Biochemist: The target is the lysozyme inhibitor LprI N-terminal domain-containing protein from Moraxella cuniculi: MKIYHLITATATALLLLTTAPAQANQAKFKKIERELKQCSKDARGSYVYGSCVIGAVDDYRKLMNASKRSKLKQAERACAIKAAREESNFDYDHDTYGLESLSNAGRIGAAECQLKAARRIAKQR

The starting antibody Fv, numbered sequentially along each chain, is: VH: QVQLVQSGAEVKKPGASVKVSCKASGYKFTWNYIHWVRQAPGQGLEWMGWIKPGDGKTNYAQKFQGRVTMTRDTSISTAYMELSRLRSDDTAVYYCARSAYFILGPEHYDLDYWGQGTLVTVSS VL: DIQMTQSPSSLSASVGDRVTITCRASQSINKYLNWYQQKPGKAPKLLIYAASNLDSGVPSRFSGSGSGTDFTLTISSLQPEDFATYYCQQGKGGIYTFGQGTKVEIK

Modelled complex:
């Protein structure tokens, strides 16, 4: 996250005519992160916290073009599969998308993995 | 502190329409679903549908398809449910309720906060 | 639509009694069944989510169990504030249905 901000700020300072969209997106990224922090602080438990995380992923998605949204969709699937494989009651050999059986902790882990991917993808060139 | 505050009671004649509002506060409105559930006097709960405020997508119960419209205004964190061509058996308390916005979609979540309900009376 | 059938429709019980309410789905809903409590003139209140998890602040005398099609809500020792109507609910396929309700009355 900090690396993204530094890179974005430097690029903005050097390219005035082409940096306005980058500055606008950086402000939008910061807004998403402020709202996520407040949502997480106010959450009454891990279930409500999970909604905060997925909401932030969706807000990042809205700032993405079609190529980035395709990358995010792939990352979301990978995060869900990883969480399913880490649960002791899943069959790793079937590569199933069996998220229905995930514990709440597993679902939170998948959501956090997806947020990390959304942050990275949203900031790609 | 999550709150859902609904518009006041309404009296309507058969054939009219009603639009009930549900103002959300204390959470990020676009990061949660809003459901509408009604309850006729002395009867059980009947799910009418949900709206996803972040993009406006809806899903309606088959019984209400063609008569119900769910909308929202994200600038004031308010959801709306409009029911048209009212008849006497539409007399009920109408609730809005929130569900989580989670990785597996709405089918895996509960209705954790409810509005106070809006009585709609349909009589000639 | 998945039909949810609660049993019994009503019951009379005394303070201290063990109360069991059942809910049957017309097809498998895995563990994704929720229980609500509703008192007269009030909105429903979430008690249990995903069959067996108590919502925050719900007393430990409430418990839930089941998966697939058969689910139970149990109150181990009924208290005066537990006289209410209880509903089960599922949302498979994004289409929610409630059981018809079980009214728990003082004997």
């Amino acid at each position: 996250m900090k690396i993204y901000h530094l890179i974005t700020a430097t690029a903005t300072a050097l390219l005035l005519l082409t940096t306005a969209p980058a500055q606008a997106n950086q402000a939008k990224f910061k807004k998403i992160e402020r709202e996520l922090k407040q949502c997480s602080k106010d959450a009454r438990g891990s279930y409500v916290y999970g909604s905060c995380v997925i909401g932030a992923v969706d807000d990042y998605r809205k700032l993405m073009n079609a190529s980035k949204r395709s990358k995010l969709k792939q990352a979301e699937r990978a995060c869900a599969i990883k969480a399913a494989r880490e649960e002791s009651n899943f069959d790793y050999d079937h590569d199933t998308y069996g998220l229905e059986s995930l514990s709440n902790a597993g679902r939170i882990g998948a959501a956090e993995c997806q947020l990390k991917a959304a942050r990275r993808i949203a900031k790609q060139r | 502190q999550v709150q859902l505050v609904q518009s006041g009671a309404e009296v309507k004649k058969p054939g009219a329409s009603v639009k009930v509002s549900c103002k959300a506060s204390g959470y990020k409105f676009t990061w949660n679903y809003i459901h509408w559930v009604r309850q006729a006097p002395g009867q059980g709960l009947e799910w009418m549908g949900w709206i996803k405020p972040g993009d406006g997508k809806t899903n309606y119960a088959q019984k209400f398809q063609g008569r119900v419209t769910m909308t929202r205004d994200t600038s004031i964190s308010t959801a709306y449910m409009e029911l048209s061509r009212l008849r006497s058996d539409d007399t009920a308390v109408y609730y809005c309720a929130r569900s989580a916005y989670f990785i597996l979609g709405p089918e895996h979540y509960d209705l954790d906060y409810w509005g106070q309900g809006t009585l709609v009376t349909v009589s000639s | 639509d998945i039909q949810m059938t609660q049993s019994p429709s009503s019951l009379s019980a005394s303070v201290g009694d063990r109360v069991t309410i059942t809910c049957r789905a017309s097809q498998s809903i895995n563990k994704y069944l929720n229980w609500y409590q509703q008192k007269p003139g009030k909105a429903p209140k979430l008690l249990i989510y995903a069959a067996s998890n108590l919502d925050s602040g719900v007393p430990s005398r409430f418990s839930g169990s089941g998966s697939g099609t058969d689910f139970t809500l149990t109150i181990s020792s009924l208290q005066p504030e537990d006289f209410a109507t209880y509903y089960c609910q599922q949302g498979k396929g994004g289409i929610y249905t409630f059981g018809q309700g079980t009214k728990v009355e003082i004997k």

Structural biologist: Every structure and outcome here is a computed prediction, untested by experiment.

Biochemist: How does heavy Y101L change affinity for the target?

Structural biologist: It probably raises it greatly. The starting antibody has no reliable placement, whereas this candidate docks with Leu101, in CDR-H3, hydrogen-bonding through its backbone to target Ser51. Tyrosine has the same backbone, so the smaller side chain may simply fit better. This becomes the parent.

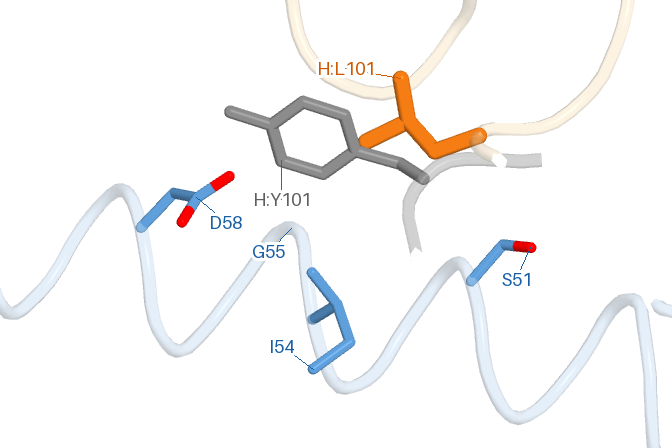
Heavy Y101L, old side chain gray and new orange, with target Ser51, Ile54, Gly55 and Asp58 in blue. Dashes in these pictures mark polar contacts in a single prediction; the text follows the consensus of the predictions, so the two can differ.

Biochemist: How would binding shift with heavy T30Y + light D55Q?

Structural biologist: It would likely weaken sharply, and the docking becomes uncertain. In the parent, heavy Thr30 grazes target Asp59, and light Asp55 in CDR-L2 forms a salt bridge with target Arg44. Neutral glutamine cannot replace that charge, but either edit could be responsible.

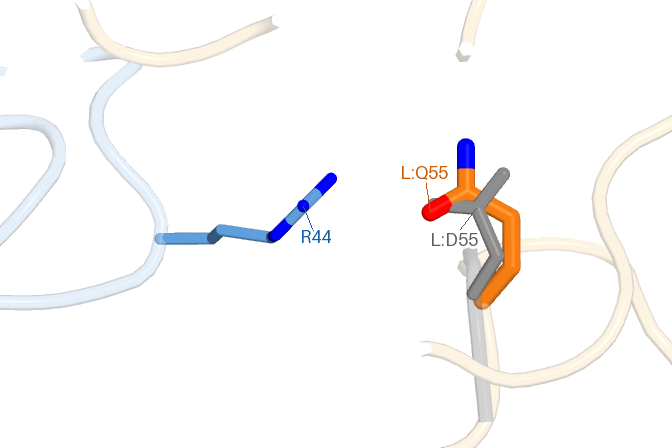
Light D55Q, overlaid on the parent's pose, near target Arg44.

Biochemist: Does heavy K28R leave the target bound more firmly than the parent does?

Structural biologist: No, much less firmly, by prediction. At this CDR-H1 position, both lysine and arginine form salt bridges with target Glu35 and Asp59 and sit near the like-charged target Lys31. The contacts don't explain the drop.

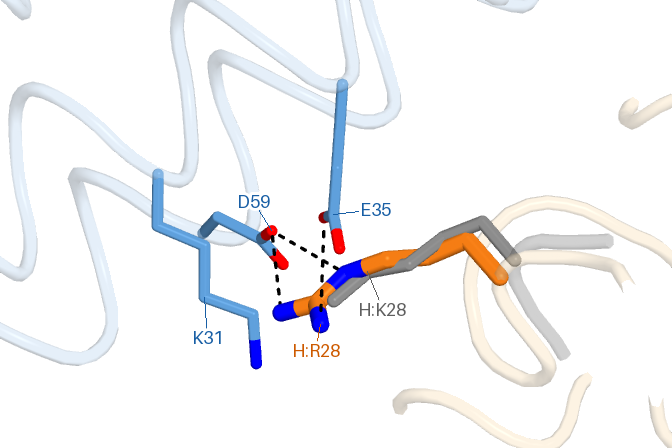
Heavy K28R with target Lys31, Glu35 and Asp59.

Biochemist: Would heavy K28R + G54R + L101Y bind better or worse?

Structural biologist: Far worse, the model suggests, with no dependable binding arrangement. Two of these edits bring in residues that already fare poorly. The third replaces Gly54 in CDR-H2 with a positive side chain near target Lys62, which might add repulsion.

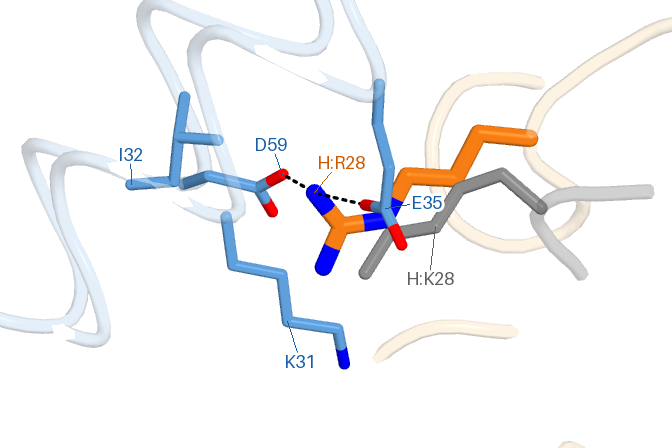
Heavy K28R with target Lys31, Ile32, Glu35 and Asp59.

Biochemist: Would heavy T30I strengthen the grip?

Structural biologist: No, the predicted grip is far weaker and the placement unclear. Thr30 makes only glancing contact with target Asp59, so that explains little. Both replacements tried are larger and more hydrophobic, perhaps a poor match for this charged neighborhood.

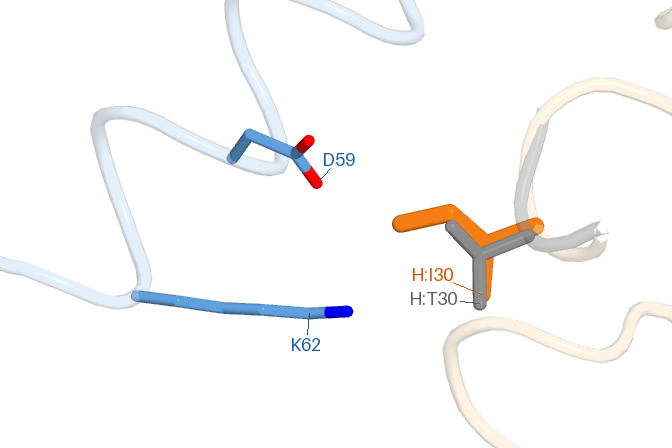
Heavy T30I, overlaid on the parent's pose, near target Asp59 and Lys62.

Biochemist: What does heavy W31F + L104P do to affinity?

Structural biologist: It probably lowers it greatly, and no clear pose emerges. Trp31 in CDR-H1 lies against target Glu35, Leu36, Cys39 and Ala56, and hydrogen-bonds to target Asp59 and the Gly55 backbone. Phenylalanine is smaller and lacks the ring NH. Meanwhile, proline replaces a CDR-H3 leucine resting on target Tyr47, Asn104 and Arg107, and could distort the loop. Their effects can't be separated.

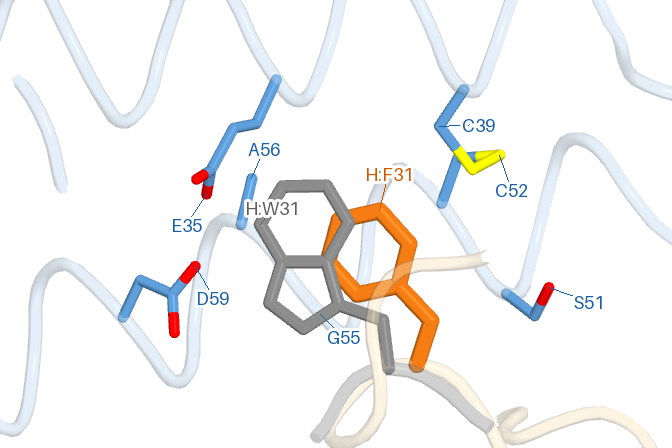
Heavy W31F with target Glu35, Cys39, Gly55, Ala56 and Asp59.

Biochemist: How would binding respond to heavy K52R + H108E + D110Y?

Structural biologist: It would likely weaken. Arg52 in CDR-H2 keeps lysine's salt bridge to target Asp58. In CDR-H3, Glu108 gains one to target Arg107, where histidine only skimmed the surface, while Tyr110 trades aspartate's bridge to target Arg44 for contact with target Tyr47. A new charge pair evidently doesn't guarantee a net gain.

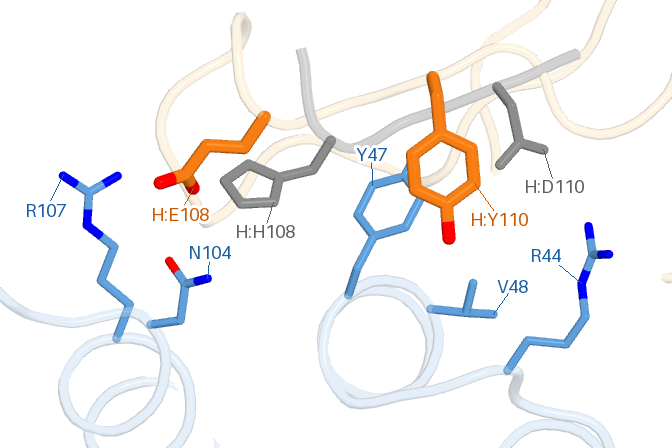
Heavy H108E + D110Y with target Arg44, Tyr47, Asn104 and Arg107.

Biochemist: Is the target held more firmly with heavy G54A + I103F + D112Q?

Structural biologist: No, far less firmly in the model, which can't place the antibody reliably. Gly54 and Asp112 make only marginal contacts, but Ile103 in CDR-H3 nestles against target Gly50, Ile54 and Ile108. A rigid ring may not fit there, though this candidate doesn't isolate it.

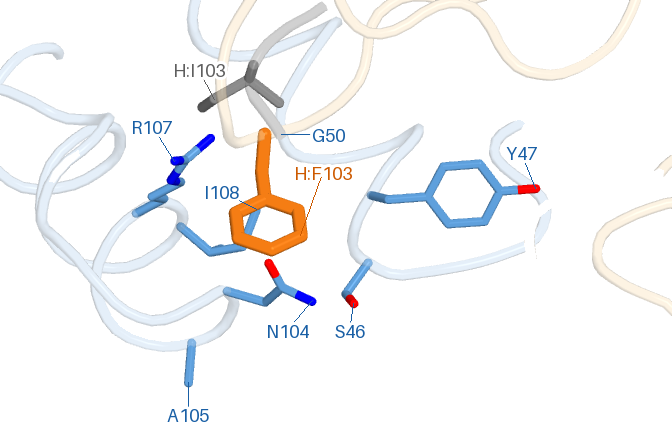
Heavy I103F, overlaid on the parent's pose, with target Tyr47, Gly50, Arg107 and Ile108.

Biochemist: Is heavy L101Y + H108D better or worse than the parent?

Structural biologist: It is predicted to be far worse. Tyr101 keeps the bond to target Ser51 and adds contact with target Ile54, Gly55 and Asp58, while Asp108 forms a backbone hydrogen bond with target Tyr47. These gains don't explain the result, but every candidate carrying heavy Tyr101 so far trails the parent.

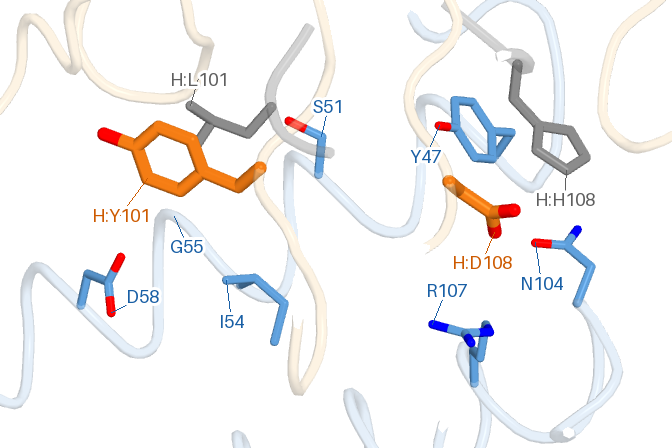
Heavy L101Y + H108D with target Tyr47, Ser51, Ile54, Gly55 and Asp58.

Biochemist: Would heavy G54V + I103M tighten the hold?

Structural biologist: No, it probably loosens it greatly, leaving the pose unresolved. Valine restricts the backbone near target Lys62 where glycine was flexible, and methionine loses isoleucine's branched shape against target Gly50 and Ile54. Again, both positions change together, so the cause is ambiguous.

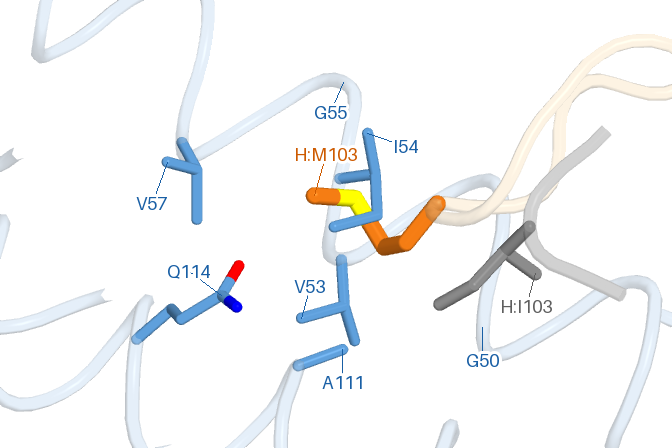
Heavy I103M, overlaid on the parent's pose, with target Gly50, Ile54, Ala111 and Gln114.

Biochemist: How does heavy Y109I affect affinity?

Structural biologist: It probably lowers it. Tyr109 in CDR-H3 leans on target Tyr47 and hydrogen-bonds to its backbone. Isoleucine keeps the contact but loses the bond, suggesting that hydrophobic bulk alone is not enough.

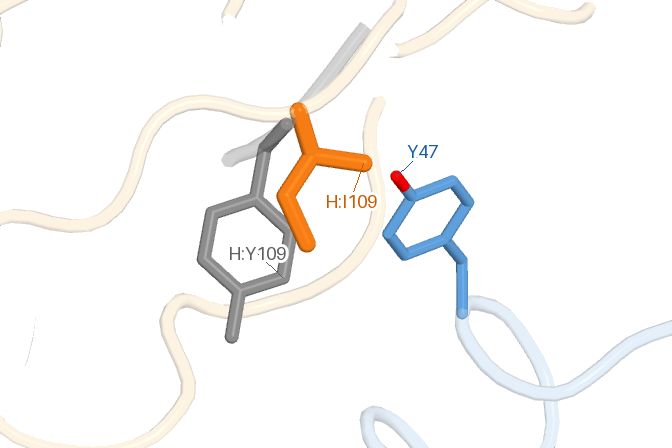
Heavy Y109I with target Tyr47, the parent overlaid on the candidate's pose.

Biochemist: Which way would binding move with heavy G54N + F102K + D110P?

Structural biologist: It would probably strengthen. Asn54 hydrogen-bonds to target Asp59 and makes a backbone hydrogen bond with target Lys62, so a small polar residue seems to suit this charged patch. Lys102 brushes target Ile54, where phenylalanine had no lasting contact. Pro110 gives up the bridge to target Arg44 and rests on target Tyr47. Elsewhere, heavy Leu104 reaches target Leu99, and heavy Pro106 and light Asn30 reach target Glu100. No single edit can take the credit, and all three enter the new parent.

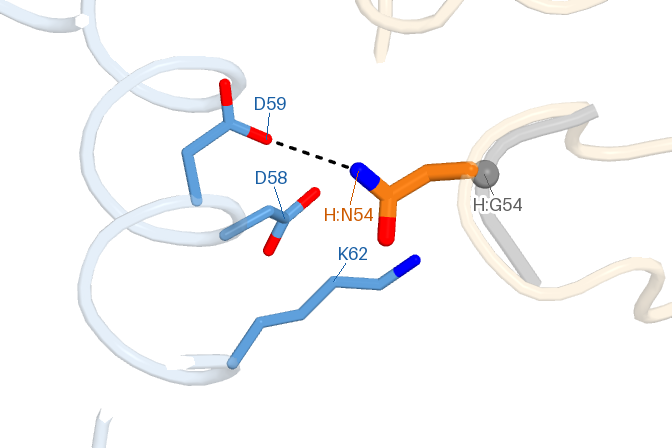
Heavy G54N with target Asp58, Asp59 and Lys62.

Biochemist: Does heavy L101S + G105W + D112Y bind more firmly than this parent?

Structural biologist: No, it is expected to bind far less firmly, and its position is uncertain. Leu101 now lies against target Ser51 and Ile54, which serine would cover poorly. Tryptophan could crowd Gly105's spot beside target Leu99 and Arg107, and tyrosine adds bulk where Asp112 grazes target Tyr47 and Val48. Any of these might contribute.

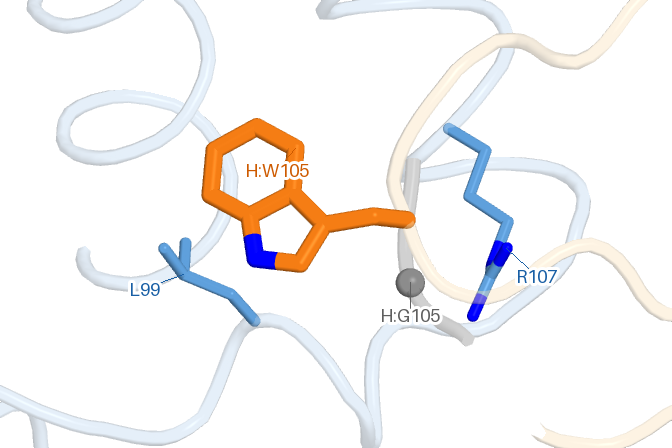
Heavy G105W with target Leu99 and Arg107.

Biochemist: Would heavy G105I + Y109H + P110K fare better or worse?

Structural biologist: Far worse in the predictions, with no trustworthy docking. Tyr109 and Pro110 both rest on target Tyr47, and their replacements are more polar. CDR-H3 may also need glycine's small size or flexibility at 105, though that is never tested alone.

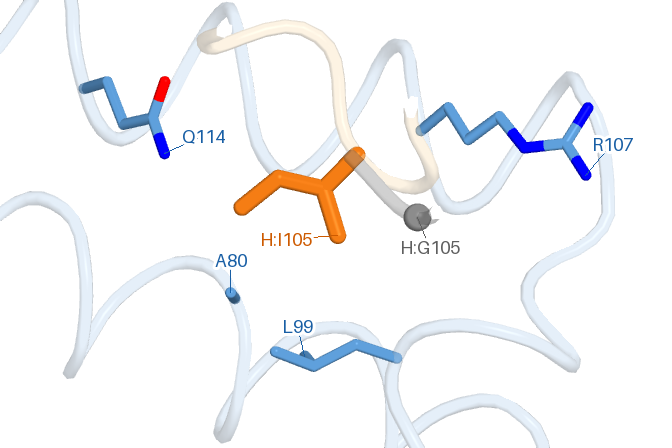
Heavy G105I with target Ala80, Leu99, Arg107 and Gln114.

Biochemist: Would heavy P106R + Y113V strengthen the grip?

Structural biologist: No, predicted binding stays roughly where it was. Despite its opposite charge, Arg106 only grazes target Glu100, which proline sat against. Val113, at the end of CDR-H3, loses tyrosine's hydrogen bond to target Arg44, and heavy Leu104 leaves target Leu99. These contacts appear dispensable, and the parent stays.

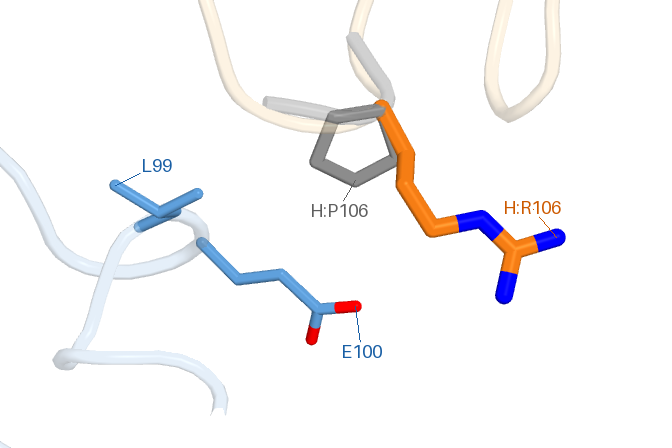
Heavy P106R with target Leu99 and Glu100.

Biochemist: How does heavy W31I change affinity?

Structural biologist: It probably lowers it drastically, and the model no longer settles on a pose. This isolates Trp31, which spans target Glu35, Leu36, Cys39, Cys52, Gly55 and Ala56 while hydrogen-bonding to target Asp59. Isoleucine offers neither the broad ring nor a side-chain donor, plausibly removing an anchor.

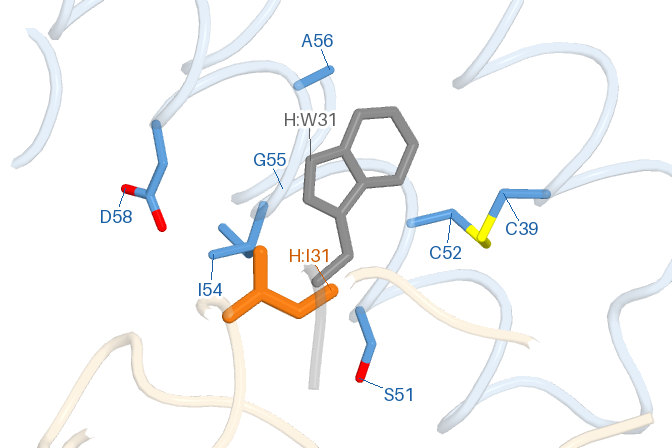
Heavy W31I with target Cys39, Ser51, Cys52, Gly55 and Ala56.

Biochemist: How would binding shift with heavy N32F + Y113F?

Structural biologist: It would probably strengthen. Asn32 in CDR-H1 hardly reaches target Ser51, whereas phenylalanine settles against target Cys39, Val48 and Ser51, a largely nonpolar patch. Phe113 loses the hydrogen bond to target Arg44. The added packing is the likelier explanation, though neither edit is tested alone. Both are kept.

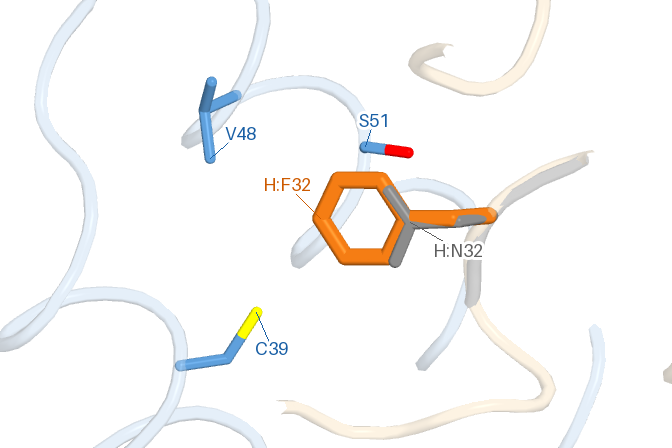
Heavy N32F with target Cys39, Val48 and Ser51.

Biochemist: Which design comes out best overall?

Structural biologist: That last candidate, carrying heavy N32F + G54N + Y101L + F102K + D110P + Y113F. It has a confidently modelled interface and is predicted to bind far better than the start: VH: QVQLVQSGAEVKKPGASVKVSCKASGYKFTWFYIHWVRQAPGQGLEWMGWIKPNDGKTNYAQKFQGRVTMTRDTSISTAYMELSRLRSDDTAVYYCARSALKILGPEHYPLDFWGQGTLVTVSS VL: DIQMTQSPSSLSASVGDRVTITCRASQSINKYLNWYQQKPGKAPKLLIYAASNLDSGVPSRFSGSGSGTDFTLTISSLQPEDFATYYCQQGKGGIYTFGQGTKVEIK

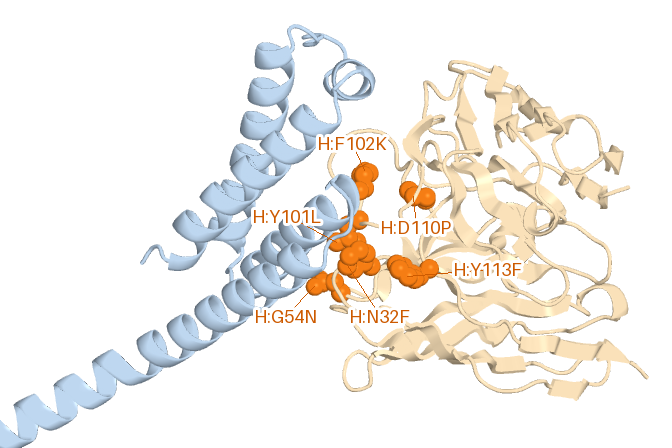
The final complex, target pale blue and binder pale orange, with side chains that differ from the start as orange spheres.

Biochemist: So what does this target want from a binder?

Structural biologist: The predictions favor large aromatics in CDR-H1, with heavy Trp31 packing and hydrogen-bonding between target Glu35 and Asp59, and heavy Phe32 covering target Cys39 and Val48. In CDR-H3 they favor branched aliphatics: heavy Leu101 and Ile103 against target Ile54, and heavy Leu104 against target Ala80, Leu99 and Ala110. Target Tyr47 gathers rings, from heavy Tyr109, heavy Pro110 and light Tyr49.

Polar partners complete the interface: heavy Lys28 for target Glu35, heavy Lys52 for target Asp58, heavy Asn54 for target Asp59 and light Tyr32 for target Arg107.

On the heavy chain, the clearest things to avoid are arginine at 28, tyrosine at 101 and isoleucine at 30, 31 or 109. Replacing heavy Ile103 or Gly105 also looks risky, though that evidence comes only from combined edits.